# Mutating an antibody Fv against a bacterial nuclease

Target, a bacterial nuclease or one domain of it: MREKQIEQKLVKEIKKLNGLCLKLTCPGFAGMPDRLILLPTGRIGFVEVKRKGEKPRPIQITRHKLLKSLGFKVYVLDDEKQIKEVIRNILGGDA

Starting Fv, numbered sequentially along each chain: VH: EVQLVQSGAEVKKPGSSVKVSCKASGGSLNDYADSWVRQAPGQGLEWMGVIRPSFDVANYAQKFQGRVTITADESTSTAYMELSSLRSEDTAVYYCARNRLGDKYFESWGQGTLVTVSS VL: NFMLTQPHSVSESPGKTVTISCTRSSGSITSNSVQWYQQRPGSAPTTVIYEYNKRPSGVPDRFSGSIDSSSNSASLTISGLKTEDEADYYCQSSDISYMSHVFGGGTKLTVL

Structure prediction before any mutation:
């Protein structure tokens, strides 16, 4: 239910895969996703963590669109059941 | 305690391919990685590659890149290693070995599969 | 992209202590954990040490592991040596991603 619990589960799952799930802070550039995910071998994704059913704020939506327009993968995560699929997508799997 | 059971010994001719299976009993493929390690007669252990079945991600040792394919079938809890363009120096015992994701060591090993490549 | 070098053989008498070294060729030995495996003839390897110095359940405490950063090496030490310890021993480590693994060349331990 709580955003922090979902986020901590994400961090643990990325660590199991020998990746980094870094807290992203961008002073002066509001709305960037909460987490930068770095996975072997050279895979990168951004994840916005929300409470179940909660939507991104308008500034966050704007940043997500920007990041996607630059070619980066961006996901909104509001349920721990989504974690495995998000990771699979970041690893570059089309399946 | 997961047990890994491999397919039986094989005799192959140079230039052919071999596909060795490794079935896990009592476990799922979630949160595991399966590696293949070979050992030529009188020689040491040589890592060939790995698969993480839950994520469909494989990685191969450079020596075997292009000749080895490692796959998995989650529905049967079975991993496969296929080695093509066999040569006499590929004669070895082939092991599957499993680690839990997050762990640093192979906690389970298959019994080994002897593959003999001779003309 | 590194090698692990072990002595080809070591021997020692029952009751004594033996140490087997594992030297990393490039990068620090502390970069990734080192595991030790025992292999008896005709059998698959089994883990005796993981993460430099940890023992799996069921491995006697006379098996121990250590690290020496100055020589860029890890060591397996077997004290109170028994004839059943006669086997081949392999060290193993991984690249930083843990998607690629390397074994040492192996050490044949003879208990005289």
């Amino acid at each position: 239910m709580r955003e922090k619990q979902i986020e901590q589960k994400l961090v643990k799952e990325i660590k199991k895969l020998n990746g980094l799930c870094l807290k992203l802070t961008c002073p002066g550039f509001a709305g960037m996703p909460d987490r930068l995910i770095l996975l072997p071998t050279g895979r990168i994704g951004f994840v916005e963590v929300k409470r179940k059913g909660e939507k991104p704020r308008p500034i966050q939506i704007t940043r997500h669109k920007l990041l996607k327009s630059l070619g980066f993968k961006v996901y909104v995560l509001d349920d721990e059941k989504q974690i495995k699929e998000v990771i699979r997508n970041i690893l570059g799997g089309d399946a | 305690e997961v047990q890994l059971v491999q397919s039986g010994a094989e005799v192959k001719k140079p230039g052919s391919s071999v596909k060795v299976s490794c079935k896990a009993s009592g476990g799922s493929l979630n949160d595991y990685a399966d590696s293949w390690v070979r050992q030529a007669p009188g020689q040491g252990l040589e890592w060939m590659g790995v698969i993480r079945p839950s994520f469909d991600v494989a990685n191969y040792a450079q020596k075997f890149q292009g000749r080895v394919t490692i796959t998995a079938d989650e529905s049967t809890s079975t991993a496969y290693m296929e080695l093509s363009s066999l040569r006499s120096e590929d004669t070895a015992v082939y092991y599957c070995a499993r680690n839990r994701l997050g762990d640093k060591y192979f906690e389970s090993w298959g019994q080994g599969t002897l593959v003999t490549v001779s003309s | 992209n590194f090698m692990l070098t072990q002595p080809h053989s070591v021997s020692e008498s029952p009751g004594k202590t033996v140490t087997i070294s594992c030297t990393r060729s490039s990068g620090s030995i502390t970069s990734n954990s080192v595991q030790w495996y025992q292999q008896r003839p005709g059998s698959a390897p089994t883990t005796v040490i993981y993460e430099y110095n940890k023992r799996p359940s069921g491995v006697p405490d006379r098996f121990s592991g250590s690290i020496d950063s100055s020589s860029n090496s890890a060591s397996l030490t077997i004290s109170g040596l028994k004839t059943e310890d006669e086997a081949d021993y392999y060290c193993q480590s991984s690249d930083i991603s843990y998607m690629s693994h390397v074994f040492g060349g192996g050490t044949k331990l003879t208990v005289l």

All structures and outcomes below were computed from models of the binding interface, not measured.

1. Heavy-chain N30P/G102I was disfavored by the calculation relative to the starting Fv. Proline restricted the backbone of CDR-H1, while isoleucine put a branched side chain in place of a flexible glycine in CDR-H3. Neither Fv could be placed reliably on the target, so contacts could not explain the difference. The starting sequence remained the working design.

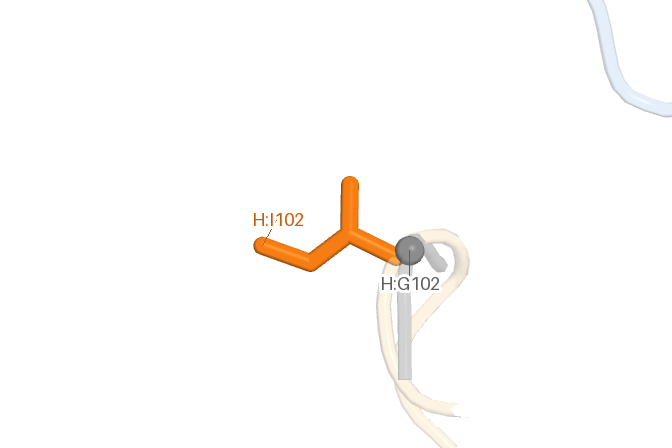
Heavy-chain G102I, with the old binder laid onto the new pose, the old residue in gray and the new in orange; target residues, blue in other close-ups, are too distant to be drawn. Throughout, dashed lines are the polar contacts of just the one model drawn; the description keeps to bonds found in a majority of the models.

2. The calculation strongly favored heavy-chain F55Y/light-chain Y98K, which became the working design. Where the placement had been uncertain, there was now a well-defined complex. Heavy-chain Tyr55 in CDR-H2 lay against target Leu17, Lys84, Ile87 and Arg88, with a hydrogen bond to Glu13 and a backbone hydrogen bond to Arg88. An aromatic ring suits such a patch, since the long stems of lysine and arginine extend the nonpolar surface of leucine and isoleucine. Light-chain Lys98 in CDR-L3 only grazed target Thr41. The contacts pointed to the tyrosine, but the two mutations were not tested separately.

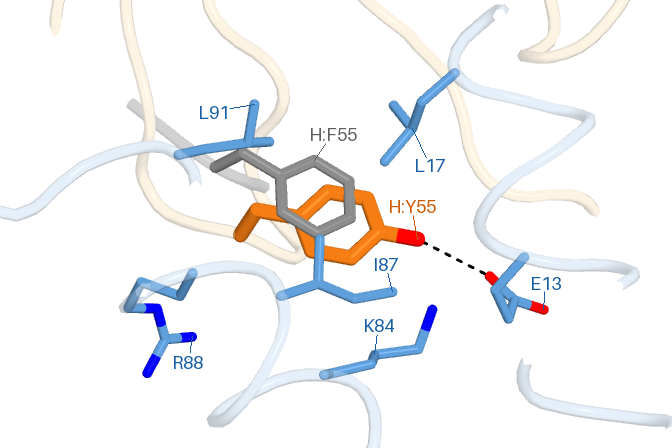
Heavy-chain F55Y with target Glu13, Leu17, Lys84, Ile87, Arg88 and Leu91.

3. Heavy-chain R52K/V57A came out about level with the working design and was not kept. In CDR-H2, Lys52 rested on target Leu17, which arginine had only brushed, and Ala57 preserved valine's contact with target Leu91. Heavy-chain Leu101 also reached target Leu17. However, two backbone hydrogen bonds disappeared, from heavy-chain Tyr55 to target Arg88 and from light-chain Ser97 to target Thr41, and light-chain Met99 left target Leu91. The gains and losses may have cancelled.

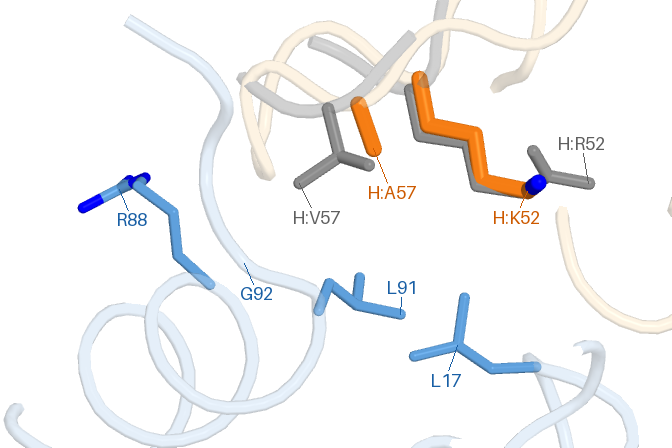
Heavy-chain R52K/V57A with target Leu17, Arg88, Leu91 and Gly92.

4. Heavy-chain D56Y/V57I was disfavored. Tyr56 leaned on target Arg88 as aspartate had, but removed a negative charge from beside that positive side chain. Ile57, although larger than valine, made less contact with target Leu91, and heavy-chain Tyr55 lost its backbone hydrogen bond to target Arg88. The added bulk probably made CDR-H2 sit less well against the helix.

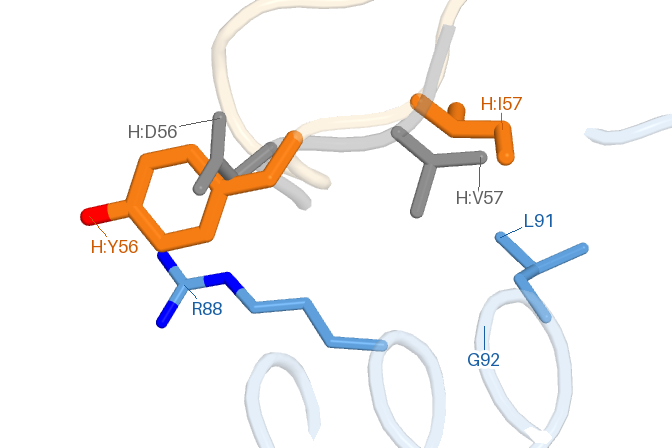
Heavy-chain D56Y/V57I with target Arg88, Leu91 and Gly92.

5. The calculation disfavored heavy-chain D31Q in CDR-H1. Asp31 had mixed surroundings, lying near the like charge of target Glu13 while forming a salt bridge with target Lys84. Neutral glutamine gave up both interactions and only skimmed target Lys16. Even with a new contact between heavy-chain Leu101 and target Leu17, relieving the repulsion apparently did not repay the loss of the bridge.

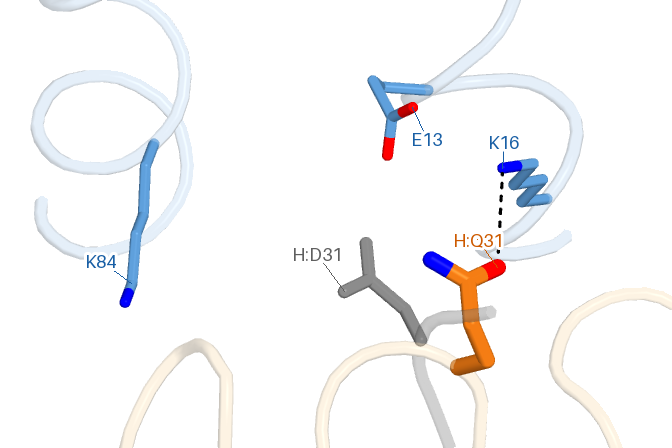
Heavy-chain D31Q with target Glu13, Lys16 and Lys84.

6. Heavy-chain G102D in CDR-H3 was disfavored by the calculation. Aspartate made fuller contact with target Lys16 than glycine had, yet the opposite charges formed no salt bridge. Heavy-chain Asp31 also met target Lys16, while light-chain Met99 lost target Leu91. These contacts did not clearly account for the result, though the loop may have needed glycine's backbone freedom.

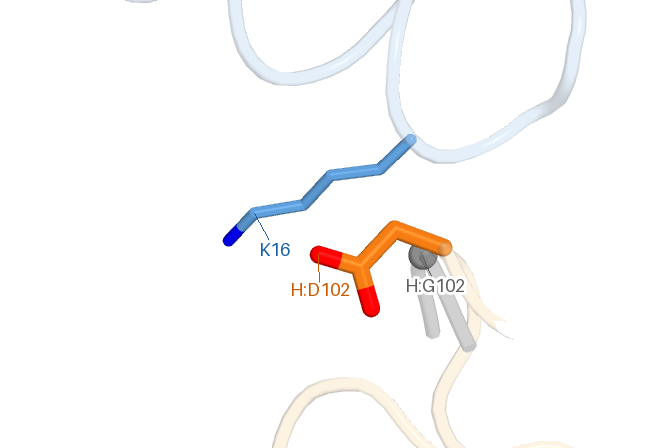
Heavy-chain G102D with target Lys16.

7. Heavy-chain R52L was favored and was carried into the working design. Like arginine, leucine at this CDR-H2 position made only marginal contact with target Leu17, but heavy-chain Leu101 now settled against that residue. Heavy-chain Tyr55 lost its hydrogen bonds to target Glu13 and Arg88, and light-chain Met99 lost target Pro40. A smaller, uncharged side chain may have suited the nonpolar surroundings of target Leu17 well enough to outweigh those losses.

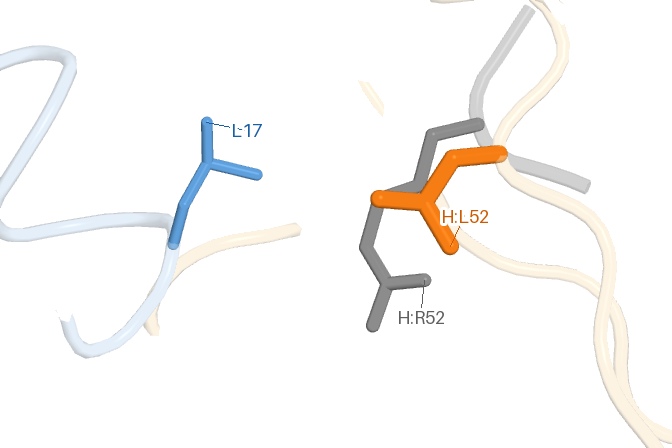
Heavy-chain R52L with target Leu17.

8. Heavy-chain L101V/light-chain S97R was strongly disfavored. In CDR-H3, the shorter valine met target Lys16 instead of Leu17, giving up a leucine-to-leucine contact. In CDR-L3, Ser97 had shared a main-chain hydrogen bond with target Thr41, whereas arginine only brushed Pro40 and Thr41. Light-chain Met99 also replaced Ile96 against target Pro40. Both loops lost an interaction, so either mutation could have been responsible.

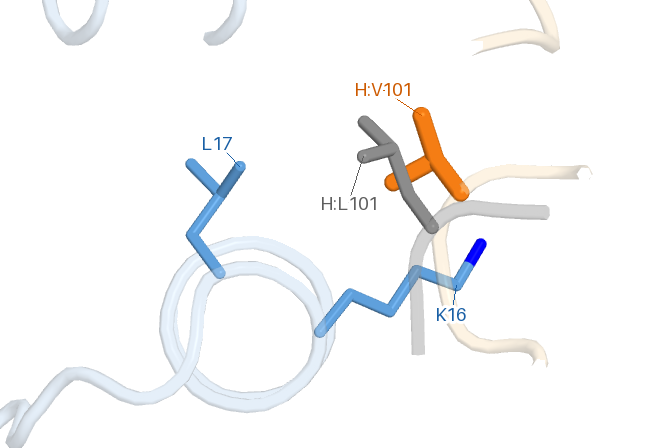
Heavy-chain L101V with target Lys16 and Leu17.

9. The calculation disfavored heavy-chain Y55F/light-chain S97W by a wide margin. Phenylalanine kept tyrosine's contacts with target Leu17, Lys84, Ile87, Arg88 and Leu91, and tryptophan kept the main-chain hydrogen bond with target Thr41. The only contact lost was between light-chain Ile96 and target Pro40, which explained little of so large an effect. The missing hydroxyl and the bulky indole were both possible causes.

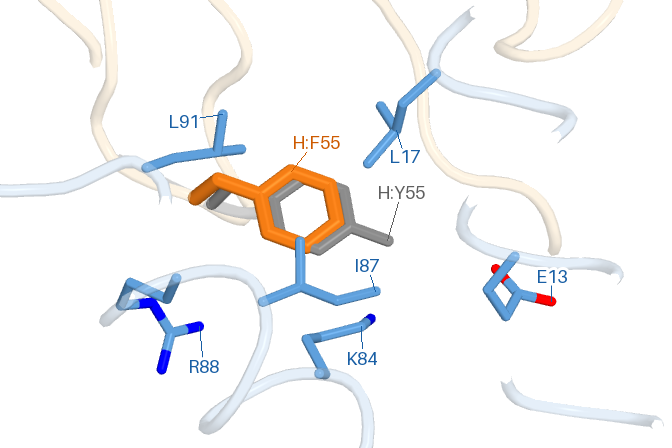
Heavy-chain Y55F with target Glu13, Leu17, Lys84, Ile87, Arg88 and Leu91.

10. Heavy-chain Y55M/V57T was heavily disfavored, and the mutant could no longer be positioned on the target with confidence. In the working design, Tyr55 had spanned the helical patch around target Leu17 and Ile87, with Val57 against target Leu91. Trading a flat ring for a flexible chain, and a nonpolar methyl for a hydroxyl, plausibly undermined this CDR-H2 anchor, although there were no reliable new contacts to inspect.

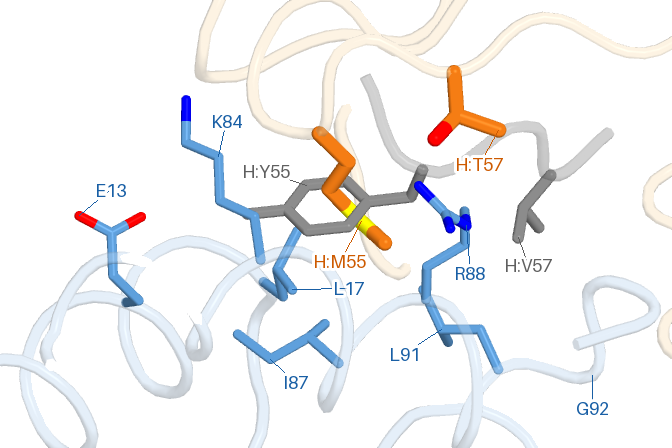
Heavy-chain Y55M/V57T with target residues including Leu17, Lys84, Ile87, Arg88 and Leu91.

11. Heavy-chain L101Q/G102D was strongly disfavored by the calculation. Polar Gln101 scarcely reached target Lys16 and Leu17, where leucine had rested on Leu17. Asp102 lost the main-chain hydrogen bond that glycine made with target Lys16 in this working design. Heavy-chain Ser54 also lost its backbone hydrogen bond to target Arg88, although Val57 gained contact there. G102D alone had cost less in an earlier background, hinting that the loss of leucine added to the penalty.

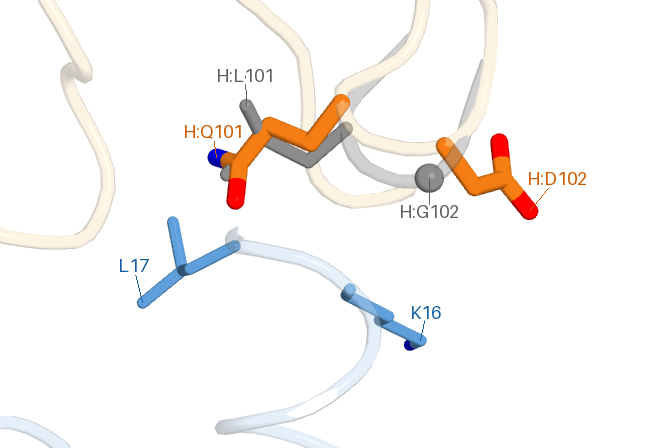
Heavy-chain L101Q/G102D with target Lys16 and Leu17.

12. The calculation disfavored heavy-chain G102S. Even this small side chain reduced the main-chain hydrogen bond with target Lys16 to a glancing contact. Changes spread through the heavy chain: Asp31 traded its salt bridge with target Lys84 for contact with Lys16, and Ser54 lost its backbone hydrogen bond to target Arg88, which Val57 now touched. Tyr55 regained its hydrogen bond to target Glu13 but left Leu91. Glycine seemed to allow a close backbone approach that serine did not reproduce.

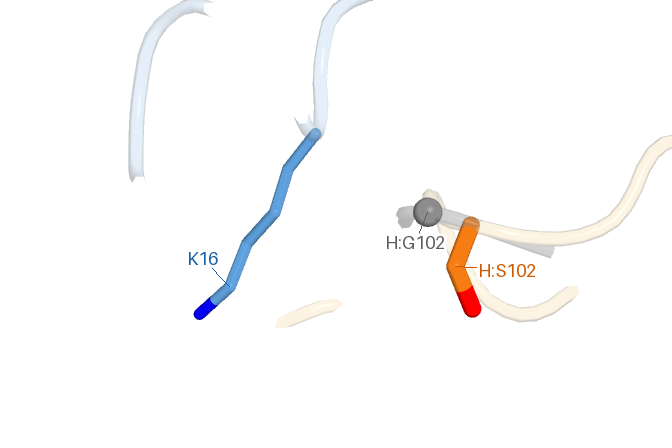
Heavy-chain G102S with target Lys16.

13. Heavy-chain S54Y/K104Q was favored by the calculation and became the working design. In CDR-H2, Tyr54 lay against target Lys84, and the backbone hydrogen bond to target Arg88 passed from position 54 to Tyr55. Target Lys84 switched its salt bridge from heavy-chain Asp31 to the framework residue Glu74. Asp31 was now clear of target Glu13 and paired with Lys16, to which heavy-chain Asn30 added a backbone hydrogen bond. In CDR-H3, Lys104 had only grazed target Asn18, and glutamine made no lasting contact. Better packing and charge pairing may explain the gain, but neither mutation could be credited alone.

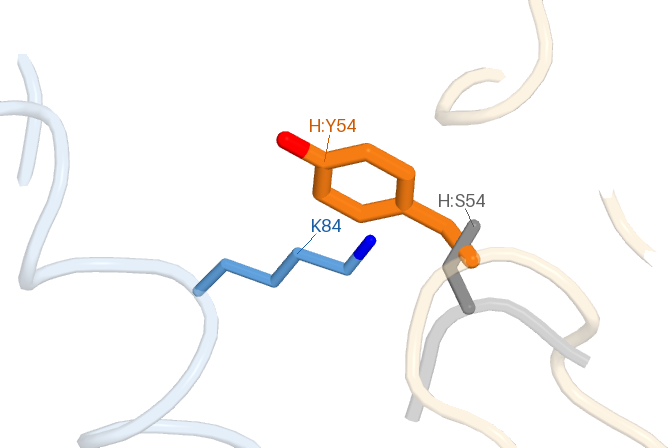
Heavy-chain S54Y with target Lys84.

14. Heavy-chain G102Q/light-chain S97T was essentially neutral, leaving the working design unchanged. Glutamine lost glycine's main-chain hydrogen bond with target Lys16, but lay along that residue and hydrogen-bonded to the backbone of target Lys15. Threonine preserved the bond to target Thr41. Heavy-chain Leu101 gained a backbone hydrogen bond to target Asn18 as Asn30 lost its own to Lys16, and light-chain Met99 replaced Ile96 on target Pro40. Glutamine's reach may have provided compensation that serine and aspartate could not.

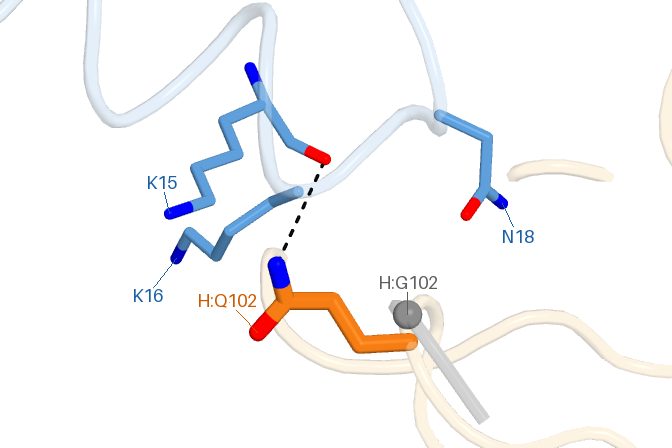
Heavy-chain G102Q with target Lys15, Lys16 and Asn18.

15. Heavy-chain Y55I/L101I was sharply disfavored. Of the broad patch covered by tyrosine, Ile55 retained only target Lys84, while Ile101 kept target Lys16 but lost Leu17. Heavy-chain Asp31 and Glu74 lost their salt bridges and Asn30 its backbone hydrogen bond, against one new contact between Val57 and target Arg88. Both replacements were hydrophobic, which suggested that shape mattered too: isoleucine branches next to the backbone and fills space differently from leucine or a ring.

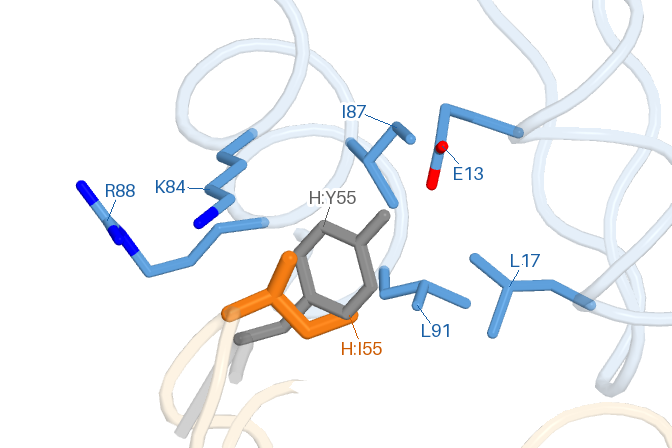
Heavy-chain Y55I with target Glu13, Leu17, Lys84, Ile87, Arg88 and Leu91.

16. The calculation disfavored heavy-chain Y54N. Asparagine hardly reached target Lys84, against which the ring had rested. Heavy-chain Asn30 and Tyr55 lost their backbone hydrogen bonds, and Asp31 again lay near the negative charge of target Glu13. A hydrogen bond from heavy-chain Tyr55 to target Glu13 and contact between Val57 and target Arg88 did not make up the difference. This single mutation supported a role for Tyr54 itself, perhaps in seating the neighboring residues.

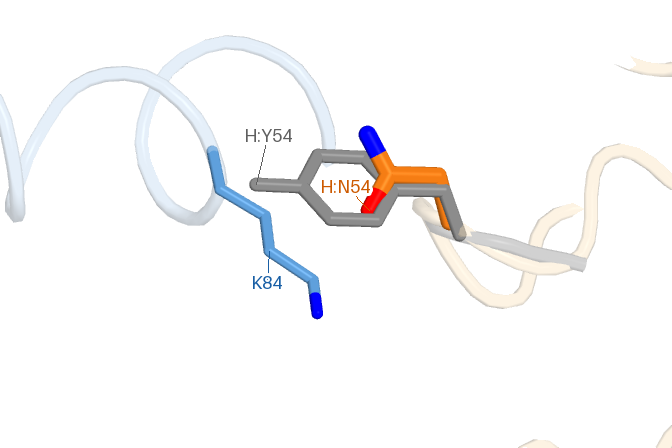
Heavy-chain Y54N with target Lys84.

17. Heavy-chain Y54E/light-chain S97Y was disfavored by the calculation. Glutamate kept contact with target Lys84 and added both a salt bridge to it and a backbone hydrogen bond to target Arg88. Light-chain Tyr97 retained the main-chain bond with target Thr41. However, heavy-chain Asn30 and Tyr55 lost their backbone hydrogen bonds, and light-chain Ile96 yielded target Pro40 to Met99. The new charge pair apparently could not offset the loss of the ring, the extra bulk in CDR-L3, or both.

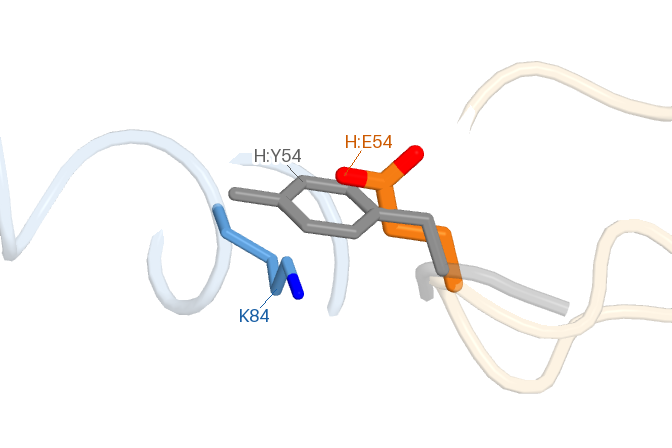
Heavy-chain Y54E with target Lys84.

18. Heavy-chain Y54N/L101D was strongly disfavored. Asn54 again made little contact with target Lys84, and Asp101 touched target Lys16 without forming a salt bridge or keeping leucine's contact with Leu17. Heavy-chain Glu74 lost its salt bridge and Asn30 its backbone hydrogen bond, while target Glu13 gained a hydrogen bond from heavy-chain Tyr55 but also a like-charged neighbor in Asp31. Since Y54N alone had cost less, the extra penalty pointed to L101D, probably because a charge had replaced a nonpolar partner for target Leu17.

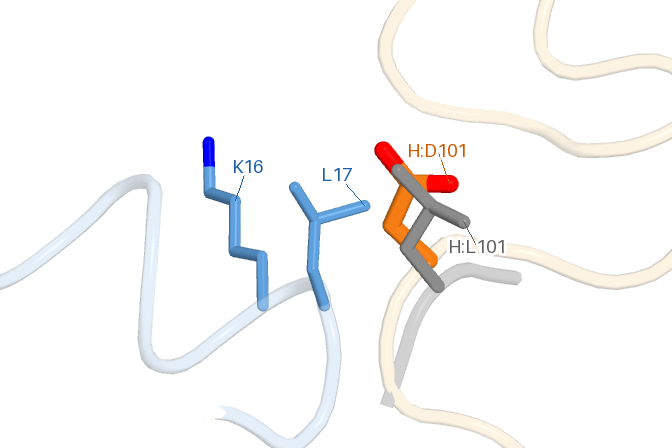
Heavy-chain L101D with target Lys16 and Leu17.

The best design overall was mutant 13, carrying heavy-chain R52L/S54Y/F55Y/K104Q and light-chain Y98K. The calculation strongly favored it over the starting Fv, and its interface was predicted with confidence.

Final Fv: VH: EVQLVQSGAEVKKPGSSVKVSCKASGGSLNDYADSWVRQAPGQGLEWMGVILPYYDVANYAQKFQGRVTITADESTSTAYMELSSLRSEDTAVYYCARNRLGDQYFESWGQGTLVTVSS VL: NFMLTQPHSVSESPGKTVTISCTRSSGSITSNSVQWYQQRPGSAPTTVIYEYNKRPSGVPDRFSGSIDSSSNSASLTISGLKTEDEADYYCQSSDISKMSHVFGGGTKLTVL

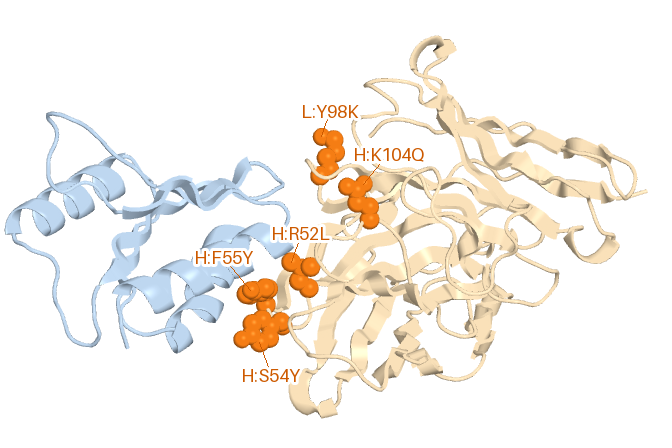
The whole final complex, with the target in pale blue, the binder in pale orange and the side chains that differ from the start as orange spheres.

Against this target, the predictions favored a binder that covered the helical patch of Leu17, Lys84, Ile87, Arg88 and Leu91 with tyrosine at heavy-chain position 55. Around it, they favored heavy-chain Tyr54 against target Lys84, a compact nonpolar residue such as Val57 against target Leu91, and Leu101 against target Lys16 and Leu17. Leucine was preferred to arginine at heavy-chain position 52. Glycine at heavy-chain position 102 allowed a main-chain hydrogen bond with target Lys16, although glutamine was tolerated in one double mutant.

The favored design supported this core with salt bridges from heavy-chain Asp31 to target Lys16 and from heavy-chain Glu74 to target Lys84, plus a backbone hydrogen bond between heavy-chain Asn30 and target Lys16. Light-chain Ile96 covered target Asn18 and Pro40, while a small residue at light-chain position 97 paired with the backbone of target Thr41.

The predictions argued against asparagine at heavy-chain position 54, aspartate at 101, and serine or aspartate at 102, and against neutralizing Asp31 with glutamine. Less certainly, because the evidence came from paired mutations, they discouraged replacing heavy-chain Tyr55, putting polar or beta-branched residues at 101, enlarging 56 and 57, or adding bulk at light-chain position 97. A new contact was seldom favored when it came at the expense of the existing packing and backbone hydrogen bonds.